# Fitting a helical minibinder to a rhodanese domain

An exposed aromatic patch surrounded by charges poses an awkward chemical problem: a binder must cover the greasy rings while accommodating polar groups that are already well served by water. The target here, a bacterial rhodanese domain-containing protein, presented such a surface to a 73-residue, three-helix minibinder. All structures and binding effects below are a prediction model's presumably sensible estimates, and none was measured.

Target sequence: MIAKAKAAIKTVSAADVKAAIDNKEKAVILDVRDAGEYSAGHLPGAVNVSRGTLEFNIWSKVADQNAKIYVYCKTAGRSALATKTLNDLGYKNAVLMDAQFEDWIKANYPVER

Starting binder: GEREEENREGMIRLTRESLKNGKTKDDMVEFMDKESDELREEFKEDDEDYKFRLKMAKRFRKEVPKILKELNQ

A model of the two together, with the target as the first chain:
């Protein structure tokens, strides 16, 4: 399931997303973890739509289907499936940050609360 | 409540986009069921999101015929 989804989607590294943030790239950073995880700490500027509500709630959070979206979760497995779902819903510029949230922390990258 | 209204608006948008892509009512229900089955394998650690997804899938099945009438389909 996860490996098959990764083969069907575009992926980037945590360093790529960090560079995008530093360069102020026009993009949405999408956290598909639950609200408690998001509140405890998330990537700078990230918006939260839990994976369980994604198909119903993404439209109000990211109305522009052409938006560049960097998708992440805790371990990258669930965000890979989320990214595939987003592509299927017409968000063709959604890409997976193929890294664990813990890797972001270990790299001393900034975290928002 | 407010969450219930927001979720229904999402169902309307999902239905409208599916119609643009030539999907029938049965196609939309099948898509939701397949997506829910795929998430079942991944949500073993996060049972709350899976439970919510199942509730929403059941609700979507009831809402699609109503939404289609509202969209004059």

A script chose the edits, all in the binder, and each variant was built on the running best and compared with it.

## 1. E17N

Binder E17, in helix 1, lay against target W59. With asparagine there, predicted affinity rose, and the variant became the running best. N17 kept the tryptophan contact and hydrogen-bonded to target Q65 and the L89 backbone. An amide can donate hydrogen bonds where a carboxylate cannot, which probably suited this spot.

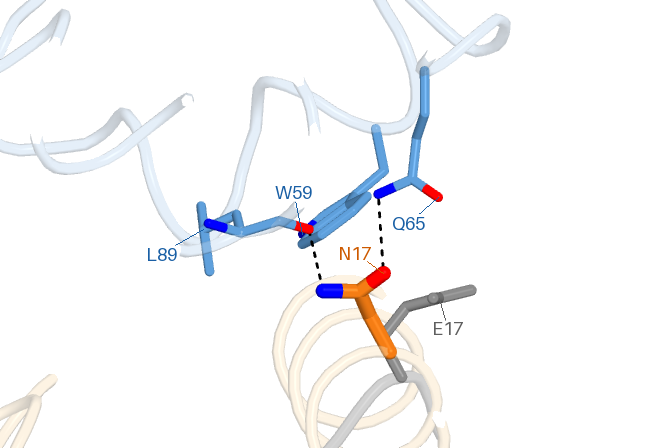
E17N beside target W59, Q65 and L89, with the old side chain gray, the new one orange and target residues blue. Dashes in these pictures mark polar contacts in a single prediction; the text goes by what most predictions agree on, which may be fewer bonds.

## 2. L14K

L14, also in helix 1, rested on target W59. The lysine variant ranked far worse and had no reliable placement. Putting a charge into a hydrophobic contact was likely costly.

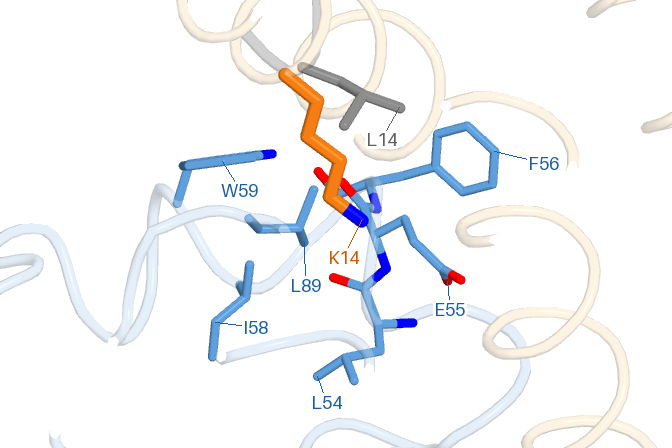
L14K, laid onto the earlier pose, near target F56 and W59.

## 3. G10W, F31Y, E42T, D49S

Binder G10 grazed target F56 and W59, F31 met L89, E42 lay against I2, G77, R78 and L81, and D49 brushed D34 and S50. Together, the edits had a strongly negative predicted effect. No convincing complex emerged, and no single edit could be blamed.

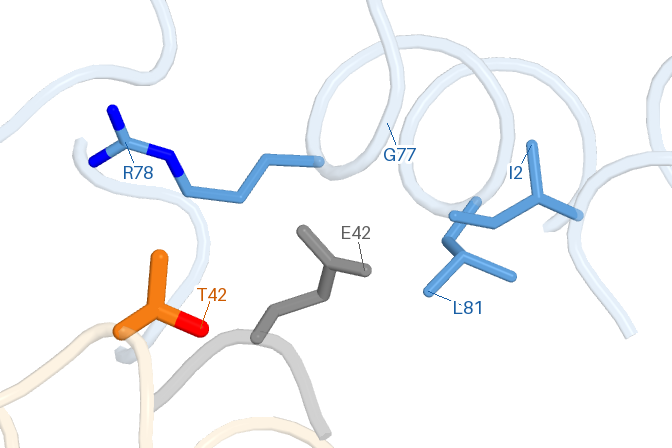
E42T near target I2, G77, R78 and L81.

## 4. L39Y

L39, in helix 2, leaned on target R51. Tyrosine was predicted to bind worse, and the pose became uncertain. The ring may have been too bulky to fit beside the arginine.

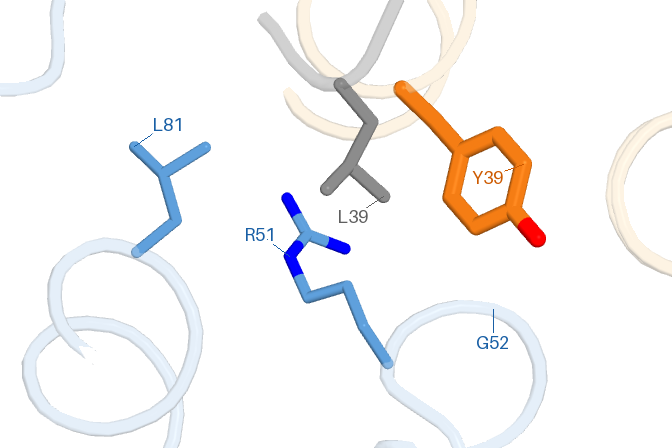
L39Y beside target R51, G52 and L81.

## 5. R53Y

R53, in helix 3, touched target G52 and formed a salt bridge with E55, but sat near positively charged R51. The modelled interaction got weaker with tyrosine. Y53 contacted target G52, E55 and F56 and hydrogen-bonded to E55. These reasonable-looking contacts did not explain the decline.

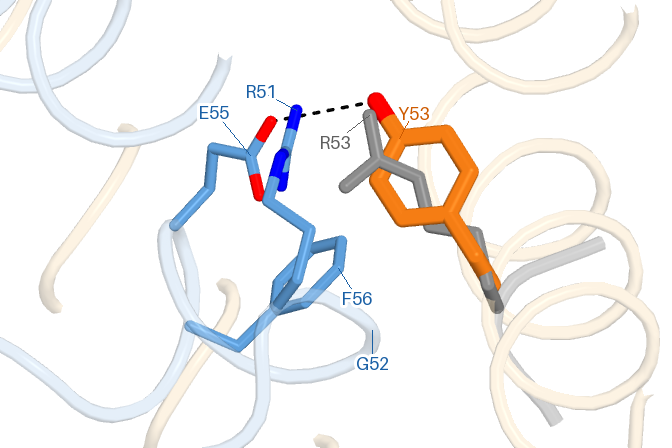
R53Y among target R51, G52, E55 and F56.

## 6. F43Y

F43, in the loop after helix 2, only skimmed target G52 and R78. Predicted affinity rose sharply with tyrosine, and the edit was carried forward. Y43 settled against R78 and hydrogen-bonded to the G52 backbone. The added hydroxyl plausibly anchored a loosely placed ring.

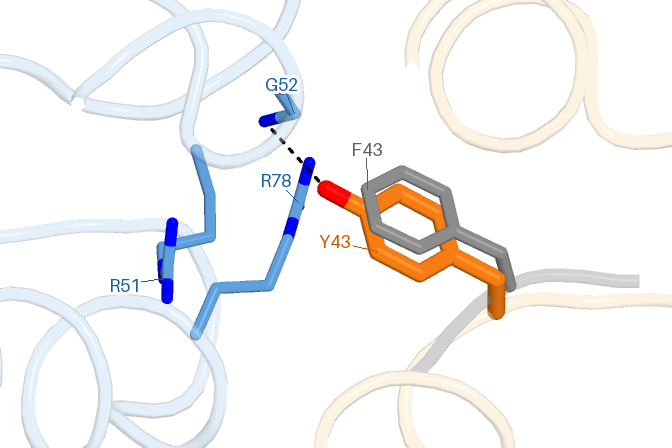
F43Y with target R51, G52 and R78.

## 7. F52I

Binder F52, in helix 3, covered target T53. The isoleucine variant ranked worse. I52 hardly reached the threonine, and although binder M56 now touched it, helix 2 lost contacts with target L81 and L89. The larger ring probably filled this space better.

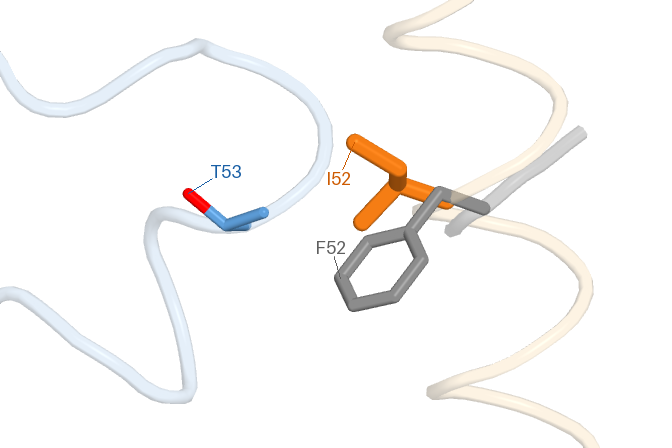
F52I next to target T53.

## 8. D49Q

D49, in helix 3, hydrogen-bonded to target S50 and the G52 backbone. With glutamine, the modelled interaction got much weaker. Q49 merely grazed target D34 and S50, and the N17 bond to target Q65 and Y43 bond to target G52 also vanished. In this setting, the longer side chain apparently disrupted the polar network without replacing it.

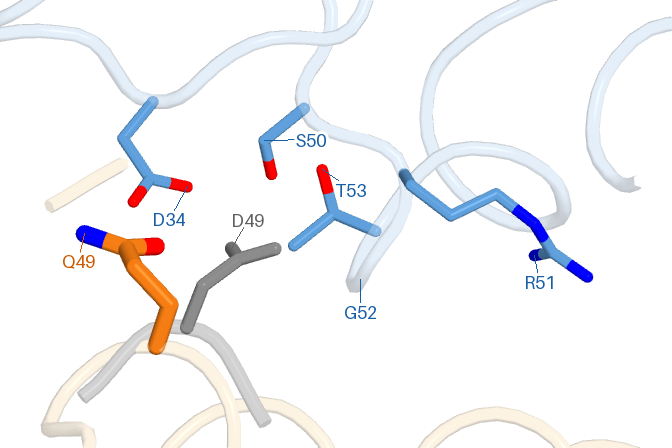
D49Q near target D34, S50 and G52.

## 9. N17F

N17 touched target W59 and bonded to Q65 and the L89 backbone. Phenylalanine was predicted to bind far worse. F17 pressed against W59 and L89 but could not hydrogen-bond, and binder E35 lost its bond to target T85. Hydrophobic contact seemed a poor substitute for the amide.

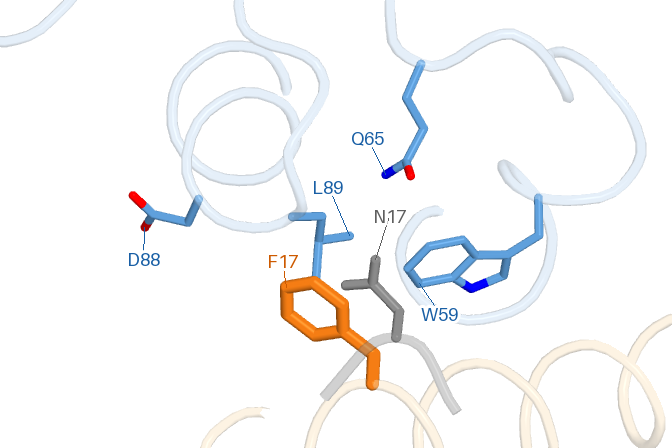
N17F among target W59, Q65 and L89.

## 10. M32I

M32, in helix 2, lay on target F56. Isoleucine sent predicted affinity steeply down and left the binding mode unresolved. Though hydrophobic, it is shorter and branches near the backbone, so it may have lacked methionine's flexible reach.

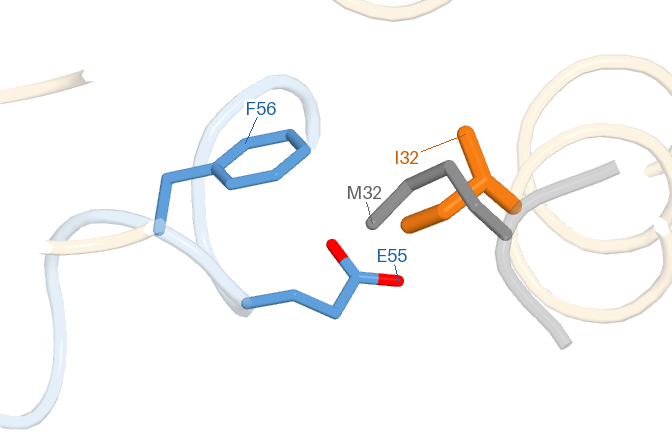
M32I beside target E55 and F56.

## 11. L14N

In the running best, L14 nestled against target E55, F56 and W59. The predicted effect of asparagine was strongly negative, with no dependable pose. As with lysine, a polar group probably sat badly against the aromatic rings.

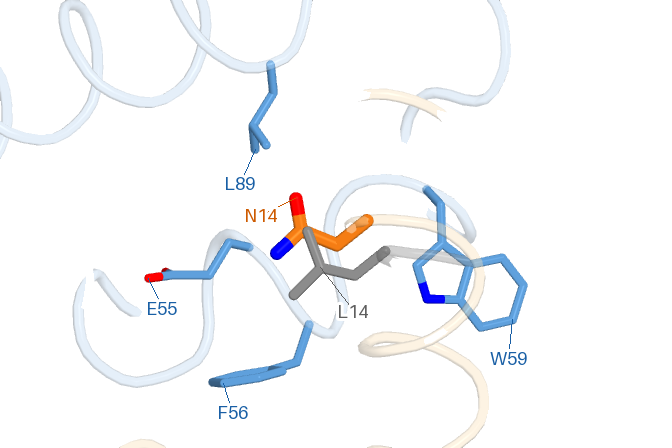
L14N near target E55, F56 and W59.

## 12. R13K, L14F, Y43F, E70I

Binder R13 touched target W59 and bonded to its backbone, while L14 met E55, F56 and W59. Binder Y43 engaged target G52 and R78, and E70 had no lasting contact. The variant ranked far worse and could not be placed with confidence. Crowding at position 14 or loss of the Y43 hydroxyl may have contributed, but neither was isolated.

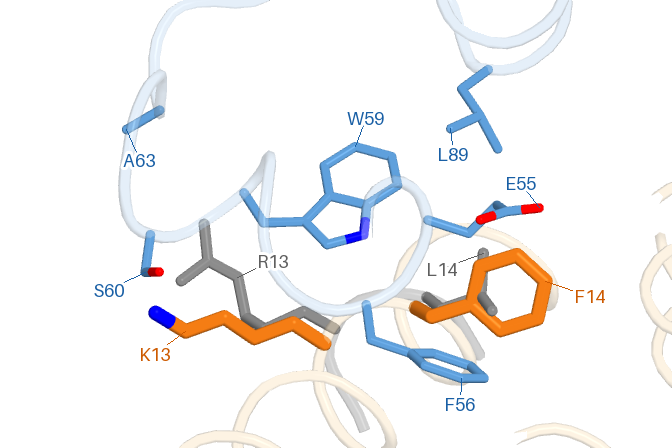
L14F and R13K near target F56 and W59.

## 13. G10A, R13K, N17E, Y43F

Binder G10 skimmed target F56 and W59, R13 held W59, N17 engaged W59, Q65 and L89, and Y43 met G52 and R78. Predicted affinity fell a long way. A10 reached target F56 and E17 still bonded to Q65, but the backbone hydrogen bonds from binder positions 13, 17 and 43 disappeared, and L14 left the aromatic patch. Undoing the earlier gains was a plausible cause, though the edits could not be separated.

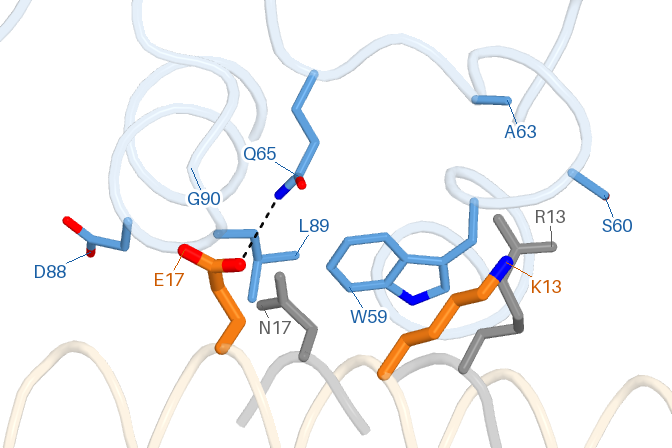
N17E and R13K near target W59, Q65 and L89.

## 14. R13Q, L39V, E42K, D49G

Binder R13 contacted target W59, L39 met R51 and L81, E42 touched I2, G77 and L81, and D49 bonded to S50 and G52. This set was predicted to bind far worse and gave no trustworthy pose. Lysine near the target's arginines was one suspect among several.

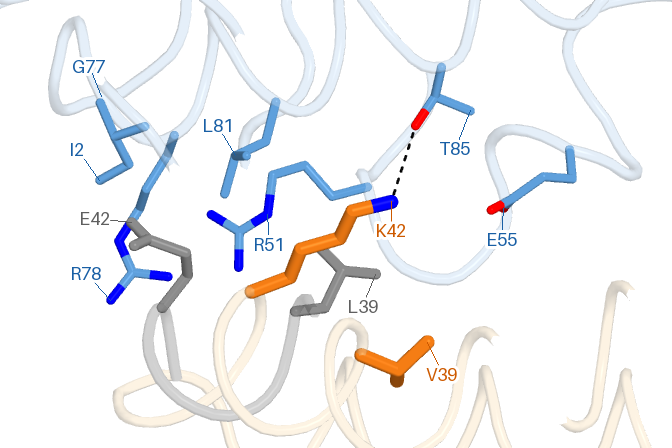
E42K and L39V near target R51, R78 and L81.

## 15. N7D, R13K, E48P, R53F

Binder N7 brushed target N57, R13 held W59, and E48 had no steady partner. Binder R53 bonded to the target's G52 backbone and paired with E55, close to R51. The modelled interaction got stronger, and all four edits joined the running best.

F53 lay against target G52 and F56, K13 stayed on W59, and D7 and P48 made no persistent contact. Binder K20 gained a hydrogen bond to target Q65, while Y43 lost its bond to G52. Trading charge near R51 for aromatic packing may have helped, but tyrosine alone at position 53 had ranked worse, so the credit stayed with the group.

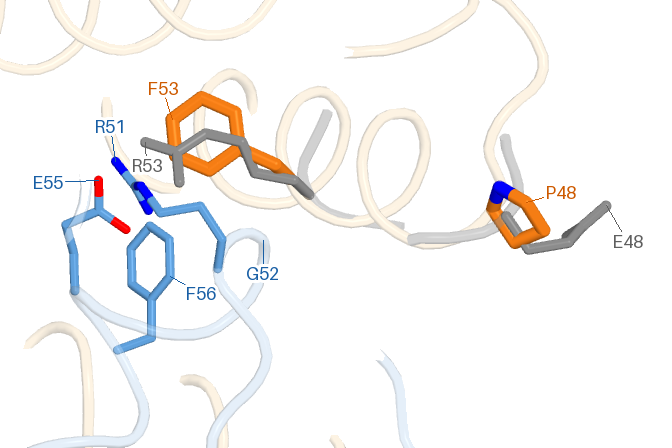
R53F and E48P, with target R51, G52, E55 and F56.

## 16. N17I

N17 still touched target W59 and bonded to Q65 and the L89 backbone. The predicted effect of isoleucine was negative. I17 retained only W59, and binder K20 lost its bond to Q65, again suggesting that this position needed a polar group.

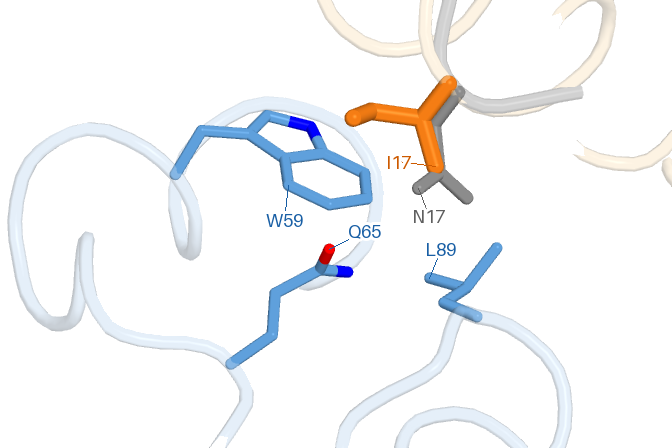
N17I beside target W59, Q65 and L89.

## 17. D49Q

D49 still bonded to target S50 and the G52 backbone. On this background, glutamine left predicted affinity about level, and the edit was not kept. Q49 now touched target D34 and bonded to the R51 and G52 backbone, while binder E38 gained a salt bridge with target K84. These replacements may explain why the same edit had been so much costlier before.

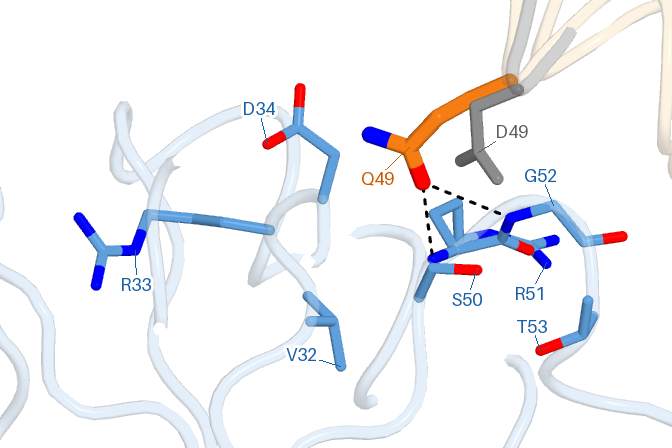
D49Q with target D34, S50, R51 and G52.

## 18. M32D, K34R, Y43H, D49T

Binder M32 covered target F56, K34 sat near like-charged K84, Y43 rested on R51 and R78, and D49 bonded to S50 and G52. The variant ranked far worse, with no credible docked arrangement. Aspartate against F56 looked especially unfavorable, but was not tested alone.

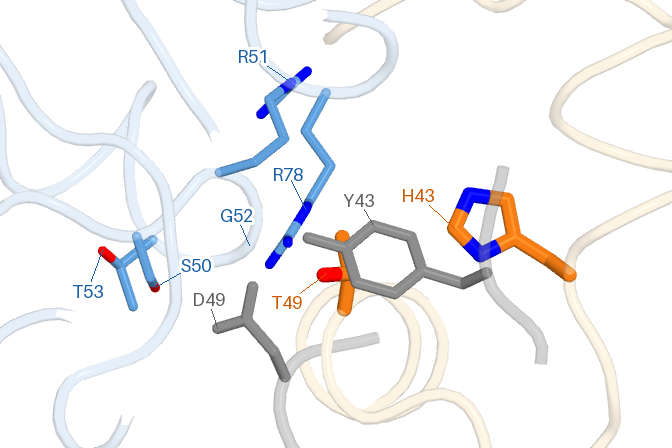
Y43H and D49T, laid onto the earlier pose, near target S50, R51, G52 and R78.

## 19. N17S, E35R, F53M, M56G

Binder N17 engaged target W59, Q65 and L89, while E35 paired with R51 and bonded to T85, near E55. Binder F53 and M56 both lay on target F56. The modelled interaction got much weaker, and the pose was indeterminate. Reversing a charge beside R51 and uncovering F56 could each have contributed.

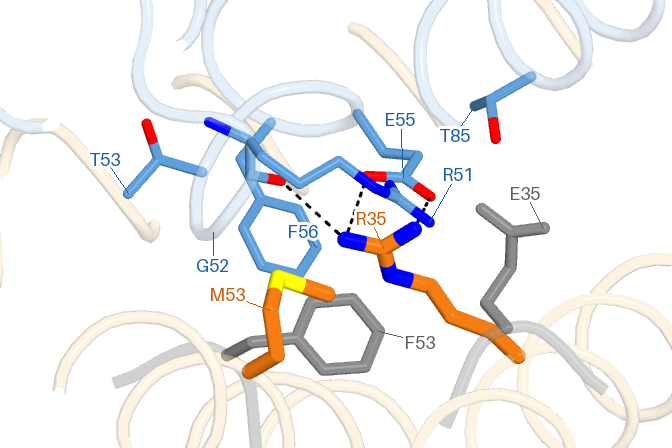
E35R and F53M near target R51, E55, F56 and T85.

## The resulting design

The overall best was variant 15, carrying N7D, R13K, E17N, F43Y, E48P and R53F. It ranked far better than the start, with a confidently predicted interface.

Final binder: GEREEEDREGMIKLTRNSLKNGKTKDDMVEFMDKESDELREEYKEDDPDYKFFLKMAKRFRKEVPKILKELNQ

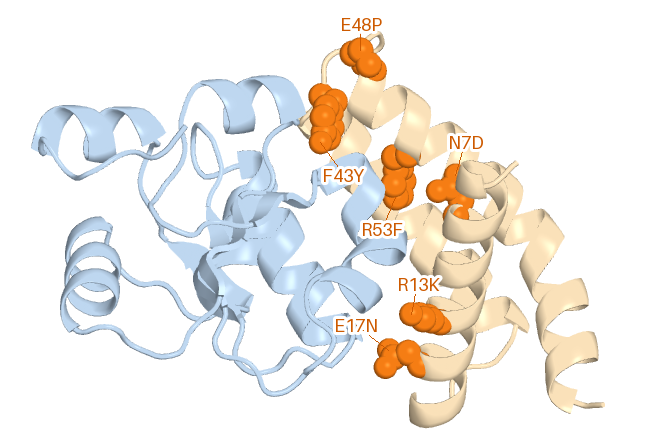
The final complex, with the target pale blue, the binder pale orange and changed side chains as orange spheres.

## What this target wants

The predictions favored well-fitted hydrophobic cover for target F56 and W59. Binder M11, L14, M32, F53, M56 and F60 surrounded F56, while K13, L14 and N17 lay on W59. Single edits supported leucine at 14, flexible methionine at 32, and phenylalanine at 52 against target T53.

Around this patch, the predictions favored precisely placed polar groups: asparagine at binder position 17 for target Q65 and the L89 backbone, and tyrosine at 43 against target R78, although its hydrogen bond to G52 did not persist. Aspartate at 49 served target S50 and G52, with glutamine tolerated in only one background. Binder E35 paired with target R51 and bonded to T85, and E42 lay by R78 and L81, but neither was edited alone.

The modelled results argued against polar residues at binder position 14, purely hydrophobic ones at 17, isoleucine at 32 or 52, and tyrosine at 39 or 53.